Scientist: The target is the chaperone modulator CbpM from Acinetobacter, with this sequence: MKSRIRYYEVTSHTHHDVEVLHHEFSLERFAEICGHQPDWIIQLIEYDILPERAKKHASPTFLQEDIQRARKAYRLQRDFEASLPAVSVMLDLIDEVNILRQKTKHV

The starting design is a 73-residue minibinder: MKTLQEYIEKARELLEAIRELAEYNDDPGSIQRKIDLLIKALASLIAFAADNKGDSYEEAEKRFFKLFEDLKN

Structure prediction before any mutation:
Amino acid sequence: MKSRIRYYEVTSHTHHDVEVLHHEFSLERFAEICGHQPDWIIQLIEYDILPERAKKHASPTFLQEDIQRARKAYRLQRDFEASLPAVSVMLDLIDEVNILRQKTKHV
Amino acid sequence: MKTLQEYIEKARELLEAIRELAEYNDDPGSIQRKIDLLIKALASLIAFAADNKGDSYEEAEKRFFKLFEDLKN
Repeated sequence: MKSRIRYYEVTSHTHHDVEVLHHEFSLERFAEICGHQPDWIIQLIEYDILPERAKKHASPTFLQEDIQRARKAYRLQRDFEASLPAVSVMLDLIDEVNILRQKTKHV
Repeated sequence: MKTLQEYIEKARELLEAIRELAEYNDDPGSIQRKIDLLIKALASLIAFAADNKGDSYEEAEKRFFKLFEDLKN
């Protein structure tokens, strides 16, 4: 099956048809892909681990890139029994270390 | 006595400070010092979690560095 993103040359119907083109996941589908309960995924938004991507009518949606961050959050929570506020800041600290290490590689 | 929230607040303050300094100090030594500070903040959060879980700090630190290498990508 061809990717719906490649058929985006028509600038129509962004509300309805574009969901497939952008690979947006509903909460239920995203939770299924990640292997977690939807309530837990909602908490990731509440604690700023995942971005709030609610459209105007406002069921949350998720992107492919959010899958890895949700999995990282679970591993930190599981492995350290860390609260989600702690997981949130741990992930942000890890991200910054990775950014800084890339800067030393490019110099 | 420090609470978990206080550790979180200090880590957020450090993140903000590091990002501001990164715009002005890009030499490798300055970058490494920033990395060291961030890792210390992570270690403090892990030490707090280890106390709650009953792990020794050394065990928690080993687990963190293994997980940290996995999370790099």

Where does it sit?

Colleague: Its three helices lie against a mostly helical stretch of the target, from K72 to T104. The target offers nonpolar side chains such as F80, V89, M90, L93, I94, V97 and L100, interspersed with acidic D79, E81, D92 and E96 and basic R101 and K103. All the structures and binding effects here are computed and have not been tested experimentally.

Scientist: I need a binder at least as good as the start. Does the R19K+A49S+D55Y+K72M mutant clear that bar?

Colleague: Yes, it is predicted to surpass it, and becomes the best design so far. In the binder's third helix, K72 sat near the target's R101, positive beside positive, whereas neutral M72 rests against the target's N98. In the first helix, K19 still touches the target's E96 but lacks the arginine's salt bridge. In the second, position 49 moves from the target's F80 to A82. Y55, in a loop, makes no lasting contact. Relieving repulsion may help, but the four mutations share the credit.

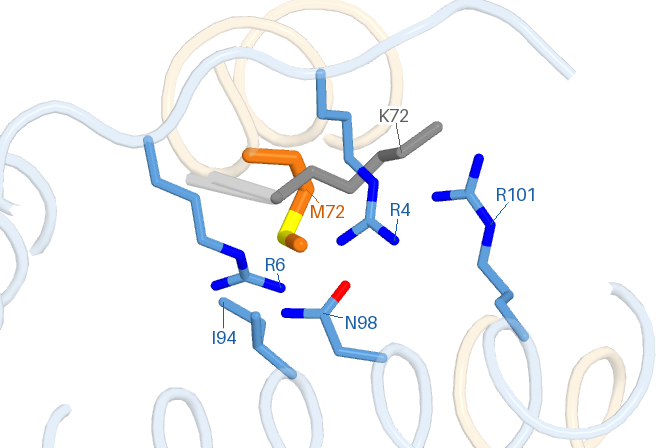
K72M near the target's I94, N98 and R101, with the old side chain gray, the new one orange and target residues blue. In every panel, a dashed line is a polar contact in that particular model; the text follows the consensus of the predictions, so the two can differ.

Scientist: How would R12L+L38M+S49V+L67Y change engagement with the target?

Colleague: It is predicted to weaken it greatly, leaving no reliable bound structure. The binder's R12 had a salt bridge to the target's D92 and a hydrogen bond to S88, and leucine can form neither. The binder's L38 lay against the target's E96 and V97, S49 against A82, and L67 against L76 and F80. Any of these mutations could be responsible.

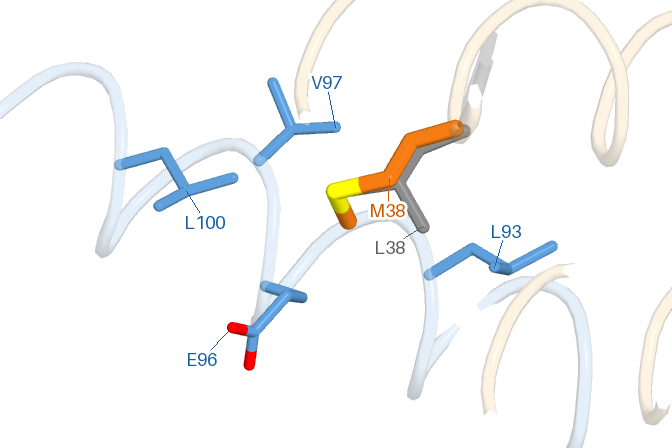
L38M beside the target's L93, E96, V97 and L100.

Scientist: Does L67K alone give better affinity than the best design so far?

Colleague: No, predicted affinity is about equal, so it is not kept. Lysine gives up leucine's contact with the target's L76, still lies along F80, and forms a salt bridge with D79. The charge pair may simply offset the lost nonpolar packing.

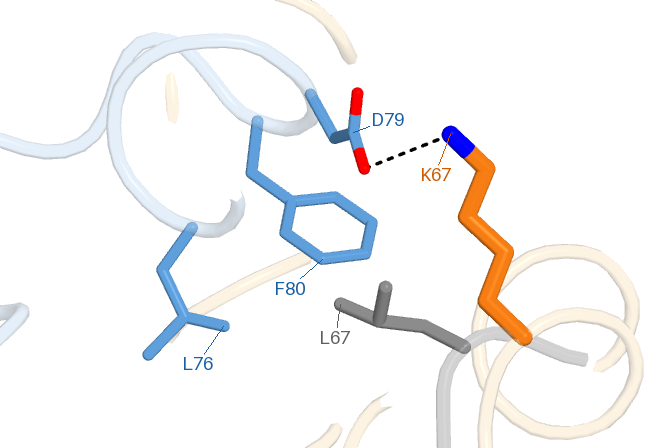
L67K with the target's L76, D79 and F80.

Scientist: Is binding diminished in the L38M+S49A+D51Y+M72Q mutant?

Colleague: Yes, sharply in the prediction, and the binder cannot be placed with confidence. The binder's D51 only grazed the target's E81, and S49A restores the starting residue. Glutamine makes binder position 72, next to the target's N98, more polar. L38M again puts a longer, more flexible side chain against the target's E96 and V97. Its recurrence is suspicious, but proves nothing.

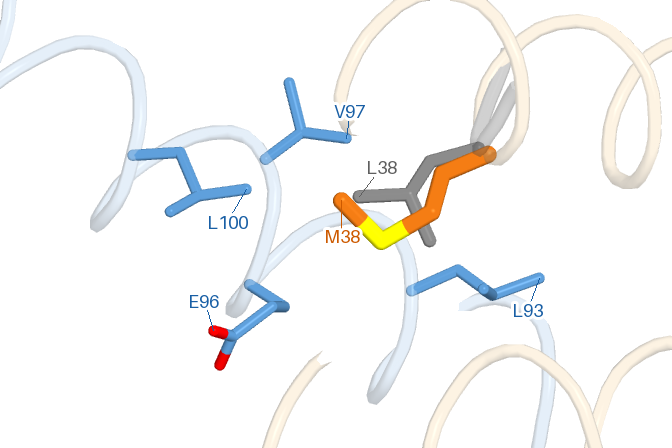
L38M and the target's L93, E96, V97 and L100.

Scientist: What would you expect L45V+A50L+L67K to do to the strength of binding?

Colleague: Probably strengthen it, and this becomes the best design so far. In the binder's second helix, V45 keeps the contacts with the target's V89 and M90 and adds A86. A50 hardly reached the target's F80, while the larger L50 lies against both F80 and E81. The binder's K67 again pairs with the target's D79. Since L67K alone changed little, I infer that the gain involves a closer fit at 45, 50 or both.

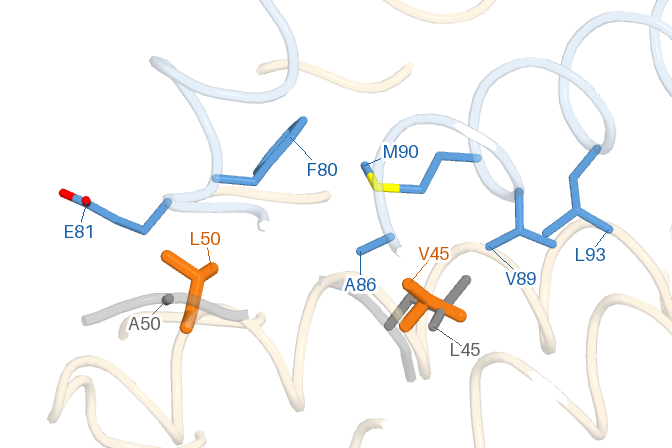
L45V and A50L with the target's F80, E81, A86, V89 and M90.

Scientist: Would L38M+S49F+Y55N be worth keeping for binding purposes?

Colleague: No, predicted binding declines steeply, and no dependable complex emerges. The binder's small S49 sat against the target's A82, where a phenyl ring may not fit. Its Y55 only brushed the target's E81. L38M also disturbs the leucine on the target's V97 once more, so the blame cannot be assigned.

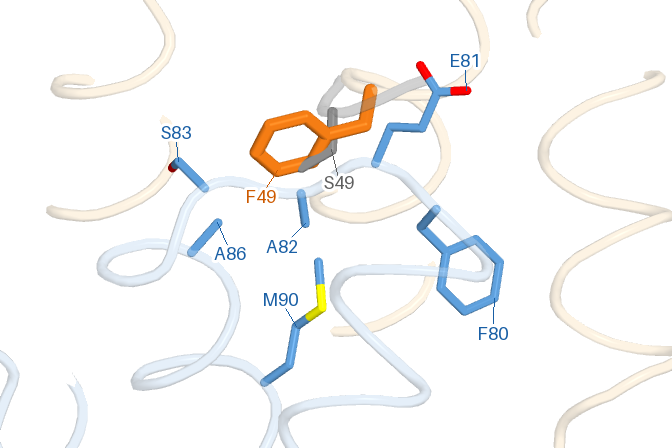
S49F near the target's F80, E81, A82 and A86.

Scientist: Does L15R at least match the best design so far?

Colleague: No, it is predicted to fall short. In the binder's first helix, L15 touched the target's D92, L93 and E96. Arginine might seem suited to those acids, yet it forms no salt bridge and loses E96. The binder's neighboring R12 also loses its bonds to the target's S88 and D92, suggesting that a second arginine disrupts the first.

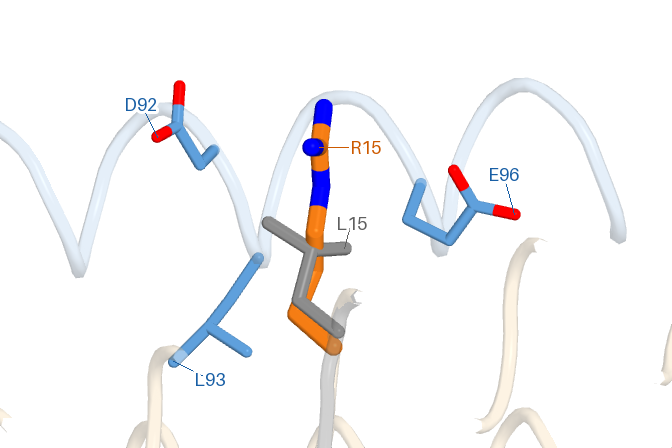
L15R facing the target's D92, L93 and E96.

Scientist: How would I18K affect engagement?

Colleague: It weakens it in the model. The binder's I18 made only glancing contact with the target's E96 and L100, and lysine finds no stable partner. The binder's K19 also loses the target's E96, although its I39 gains V97. Isoleucine may help position its neighbors, but the contacts explain this only partly.

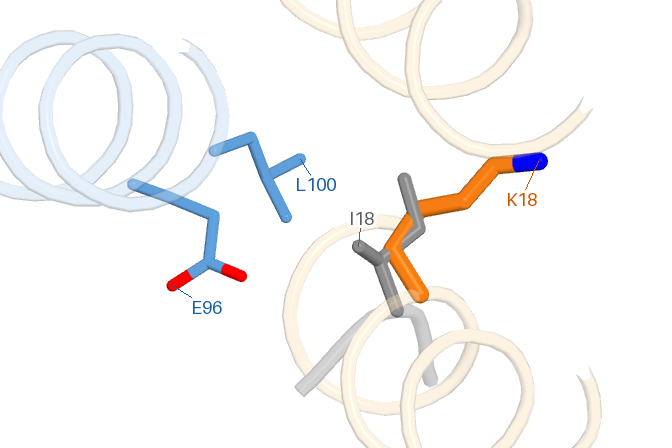
I18K near the target's E96 and L100.

Scientist: Does I8V+R12E+N73Y give better affinity?

Colleague: No, predicted affinity is far poorer. The binder's shorter V8 keeps the target's A86 and V89 but loses P85. Its E12 still touches the target's V89, but loses the bonds to S88 and D92 and brings negative charge toward that aspartate. At the binder's tip, position 73 hardly meets the target's K72 either way. A new salt bridge from binder D26 to target K103 does not compensate. Charge reversal is the likeliest cause, though it is not isolated.

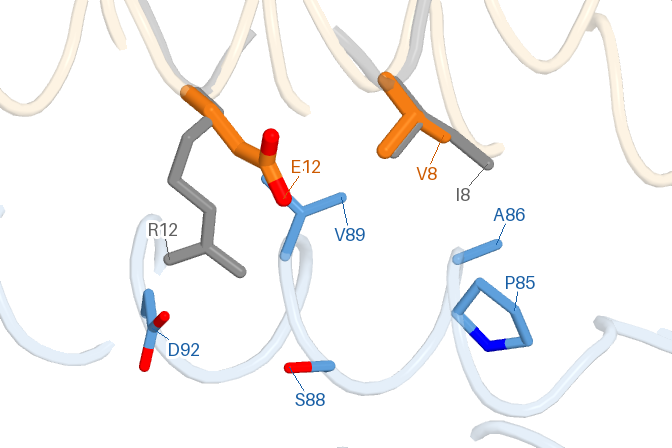
I8V and R12E with the target's P85, A86, S88, V89 and D92.

Scientist: Is binding diminished with K67N+F68D+N73A?

Colleague: No, it is predicted to stay about the same, so the best design so far stands. The binder's N67 keeps the target's F80 but drops the salt bridge to D79. Its F68 was by now only skimming the target's R101, and aspartate forms no steady pair there. Binder position 73 stays peripheral. That salt bridge therefore looks dispensable.

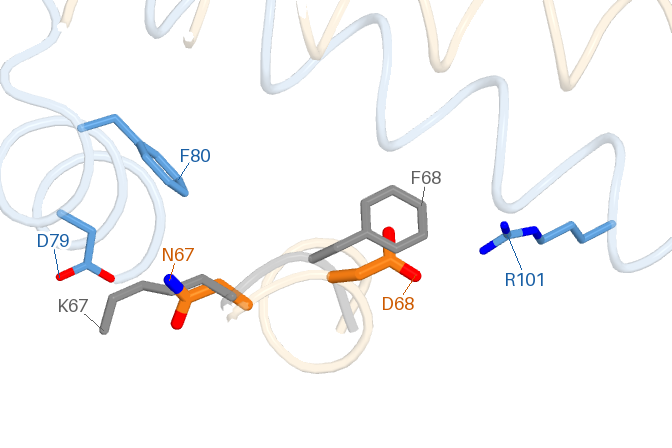
K67N and F68D near the target's D79, F80 and R101.

Scientist: What do you expect from I18V+I31L+I35D+S49F?

Colleague: Probably much weaker binding, as the model finds no trustworthy placement. The binder's I35 lay against the target's L100 and R101, and burying an aspartate beside leucine could be costly. S49F again puts bulk by the target's A82. The other mutations are conservative, with binder position 18 at the margin and 31 on the target's L100, K103 and T104. Their effects cannot be separated here.

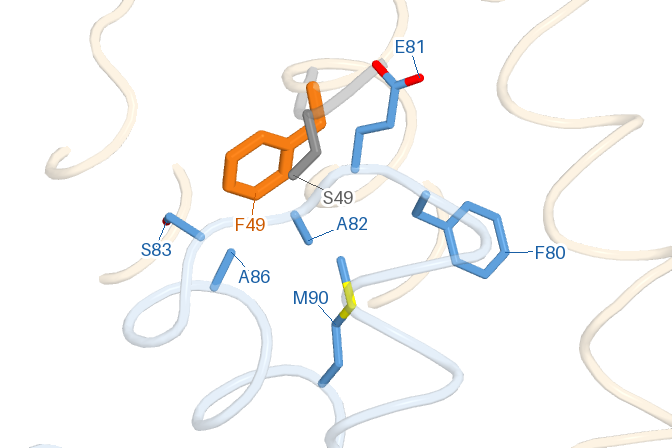
S49F and the target's F80, E81, A82 and A86.

Scientist: Would I31L alone be worth keeping?

Colleague: Not especially. Predicted binding barely changes, and it is not adopted. At the start of the binder's second helix, leucine keeps the target's K103 and T104 and lets go of L100, which the binder's K34 picks up. So this swap alone is unlikely to explain the previous loss.

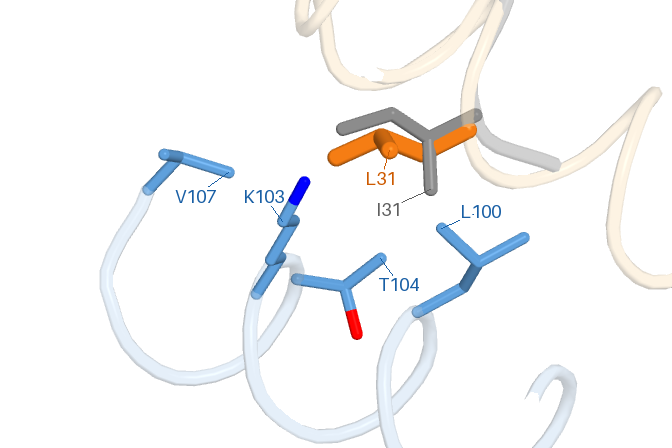
I31L beside the target's L100, K103 and T104.

Scientist: Does N73Q come up to the level of the best design so far?

Colleague: Yes, it is predicted to roughly match it, without replacing it. Both amides at the binder's last position scarcely reach the target's K72, so the added length has little to act on.

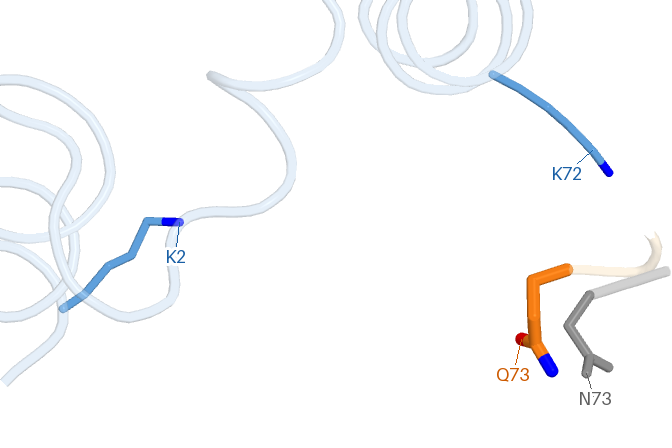
N73Q with the target's K2 and K72.

Scientist: How would I8A+K19M+V45P change engagement?

Colleague: It is predicted to weaken it severely, with no credible bound arrangement. Alanine removes most of the binder side chain that covered the target's P85, A86 and V89. Methionine removes the binder's positive charge near the target's E96. Proline lacks a backbone hydrogen-bond donor and could kink the binder's second helix where it meets the target's A86, V89 and M90. Each might contribute.

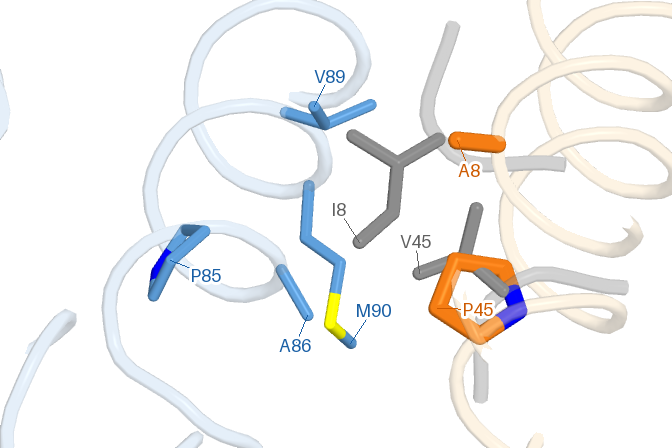
I8A and V45P with the target's P85, A86, V89 and M90.

Scientist: Does L71A give better affinity?

Colleague: Yes, predicted affinity is better, making this the best design so far. In the binder's third helix, alanine keeps the backbone hydrogen bond with the target's K72 and the contact with F80, but loses L76. The binder's L42 also loses the target's L93. These losses do not explain a gain, though a smaller side chain may relieve crowding.

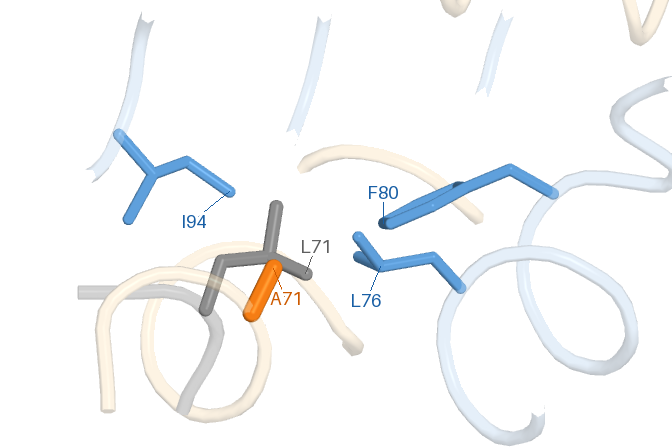
L71A near the target's L76, F80 and I94.

Scientist: Is binding diminished in the I8M+I18V+K53A+D70P mutant?

Colleague: No, it is essentially undiminished in the prediction, but brings no gain and is not kept. The binder's M8 covers the target's P85, A86 and V89 as isoleucine did, V18 touches E96, and A53 retains E81. Proline, near the end of the binder's last helix, removes a negative charge close to the target's D79. However, the binder's V45 loses the target's A86 and V89, and its L50 loses E81, so gains and losses may cancel.

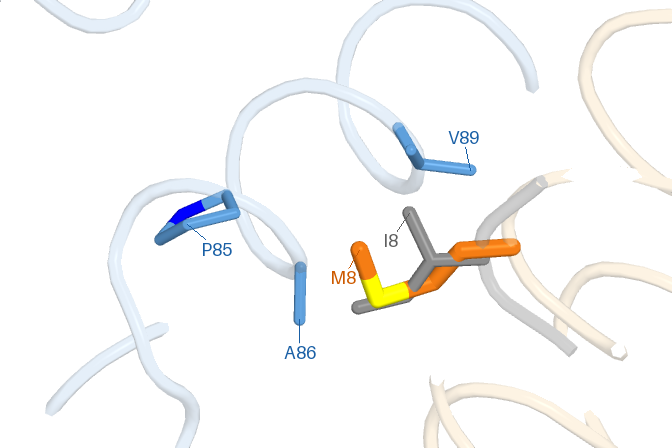
I8M against the target's P85, A86 and V89.

Scientist: Which design is best overall?

Colleague: The one carrying R19K+L45V+A49S+A50L+D55Y+L67K+L71A+K72M. It is predicted to bind far better than the start, with a confidently modelled interface in which the binder's Y55 now hydrogen-bonds to the target's E81.

Its sequence is: MKTLQEYIEKARELLEAIKELAEYNDDPGSIQRKIDLLIKALASVIAFSLDNKGYSYEEAEKRFFKKFEDAMN

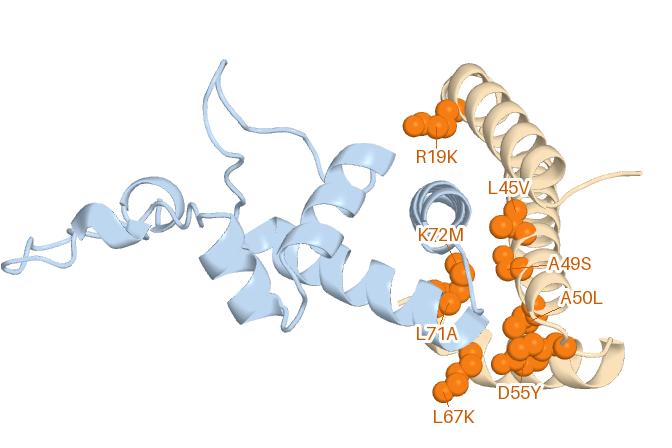
The whole final complex, with the target pale blue, the binder pale orange and side chains that differ from the start as orange spheres.

Scientist: What does this target want from a binder?

Colleague: The predictions favor a nonpolar face, with binder I8, L15, I35, L38, L42 and V45 covering the target from P85 to L100, and I46 and L50 on the target's F80. They favor arginine at binder position 12 for the target's S88 and D92, small residues at 49 and 71, and uncharged methionine at 72. Binder positions 67 and 73 are tolerant, as is 31 toward leucine.

They disfavor arginine at binder position 15 and lysine at 18, despite the target's nearby acids. Losing R12, methionine at 38, bulk at 49, aspartate at 35 and proline at 45 also look risky, although each appears only alongside other mutations.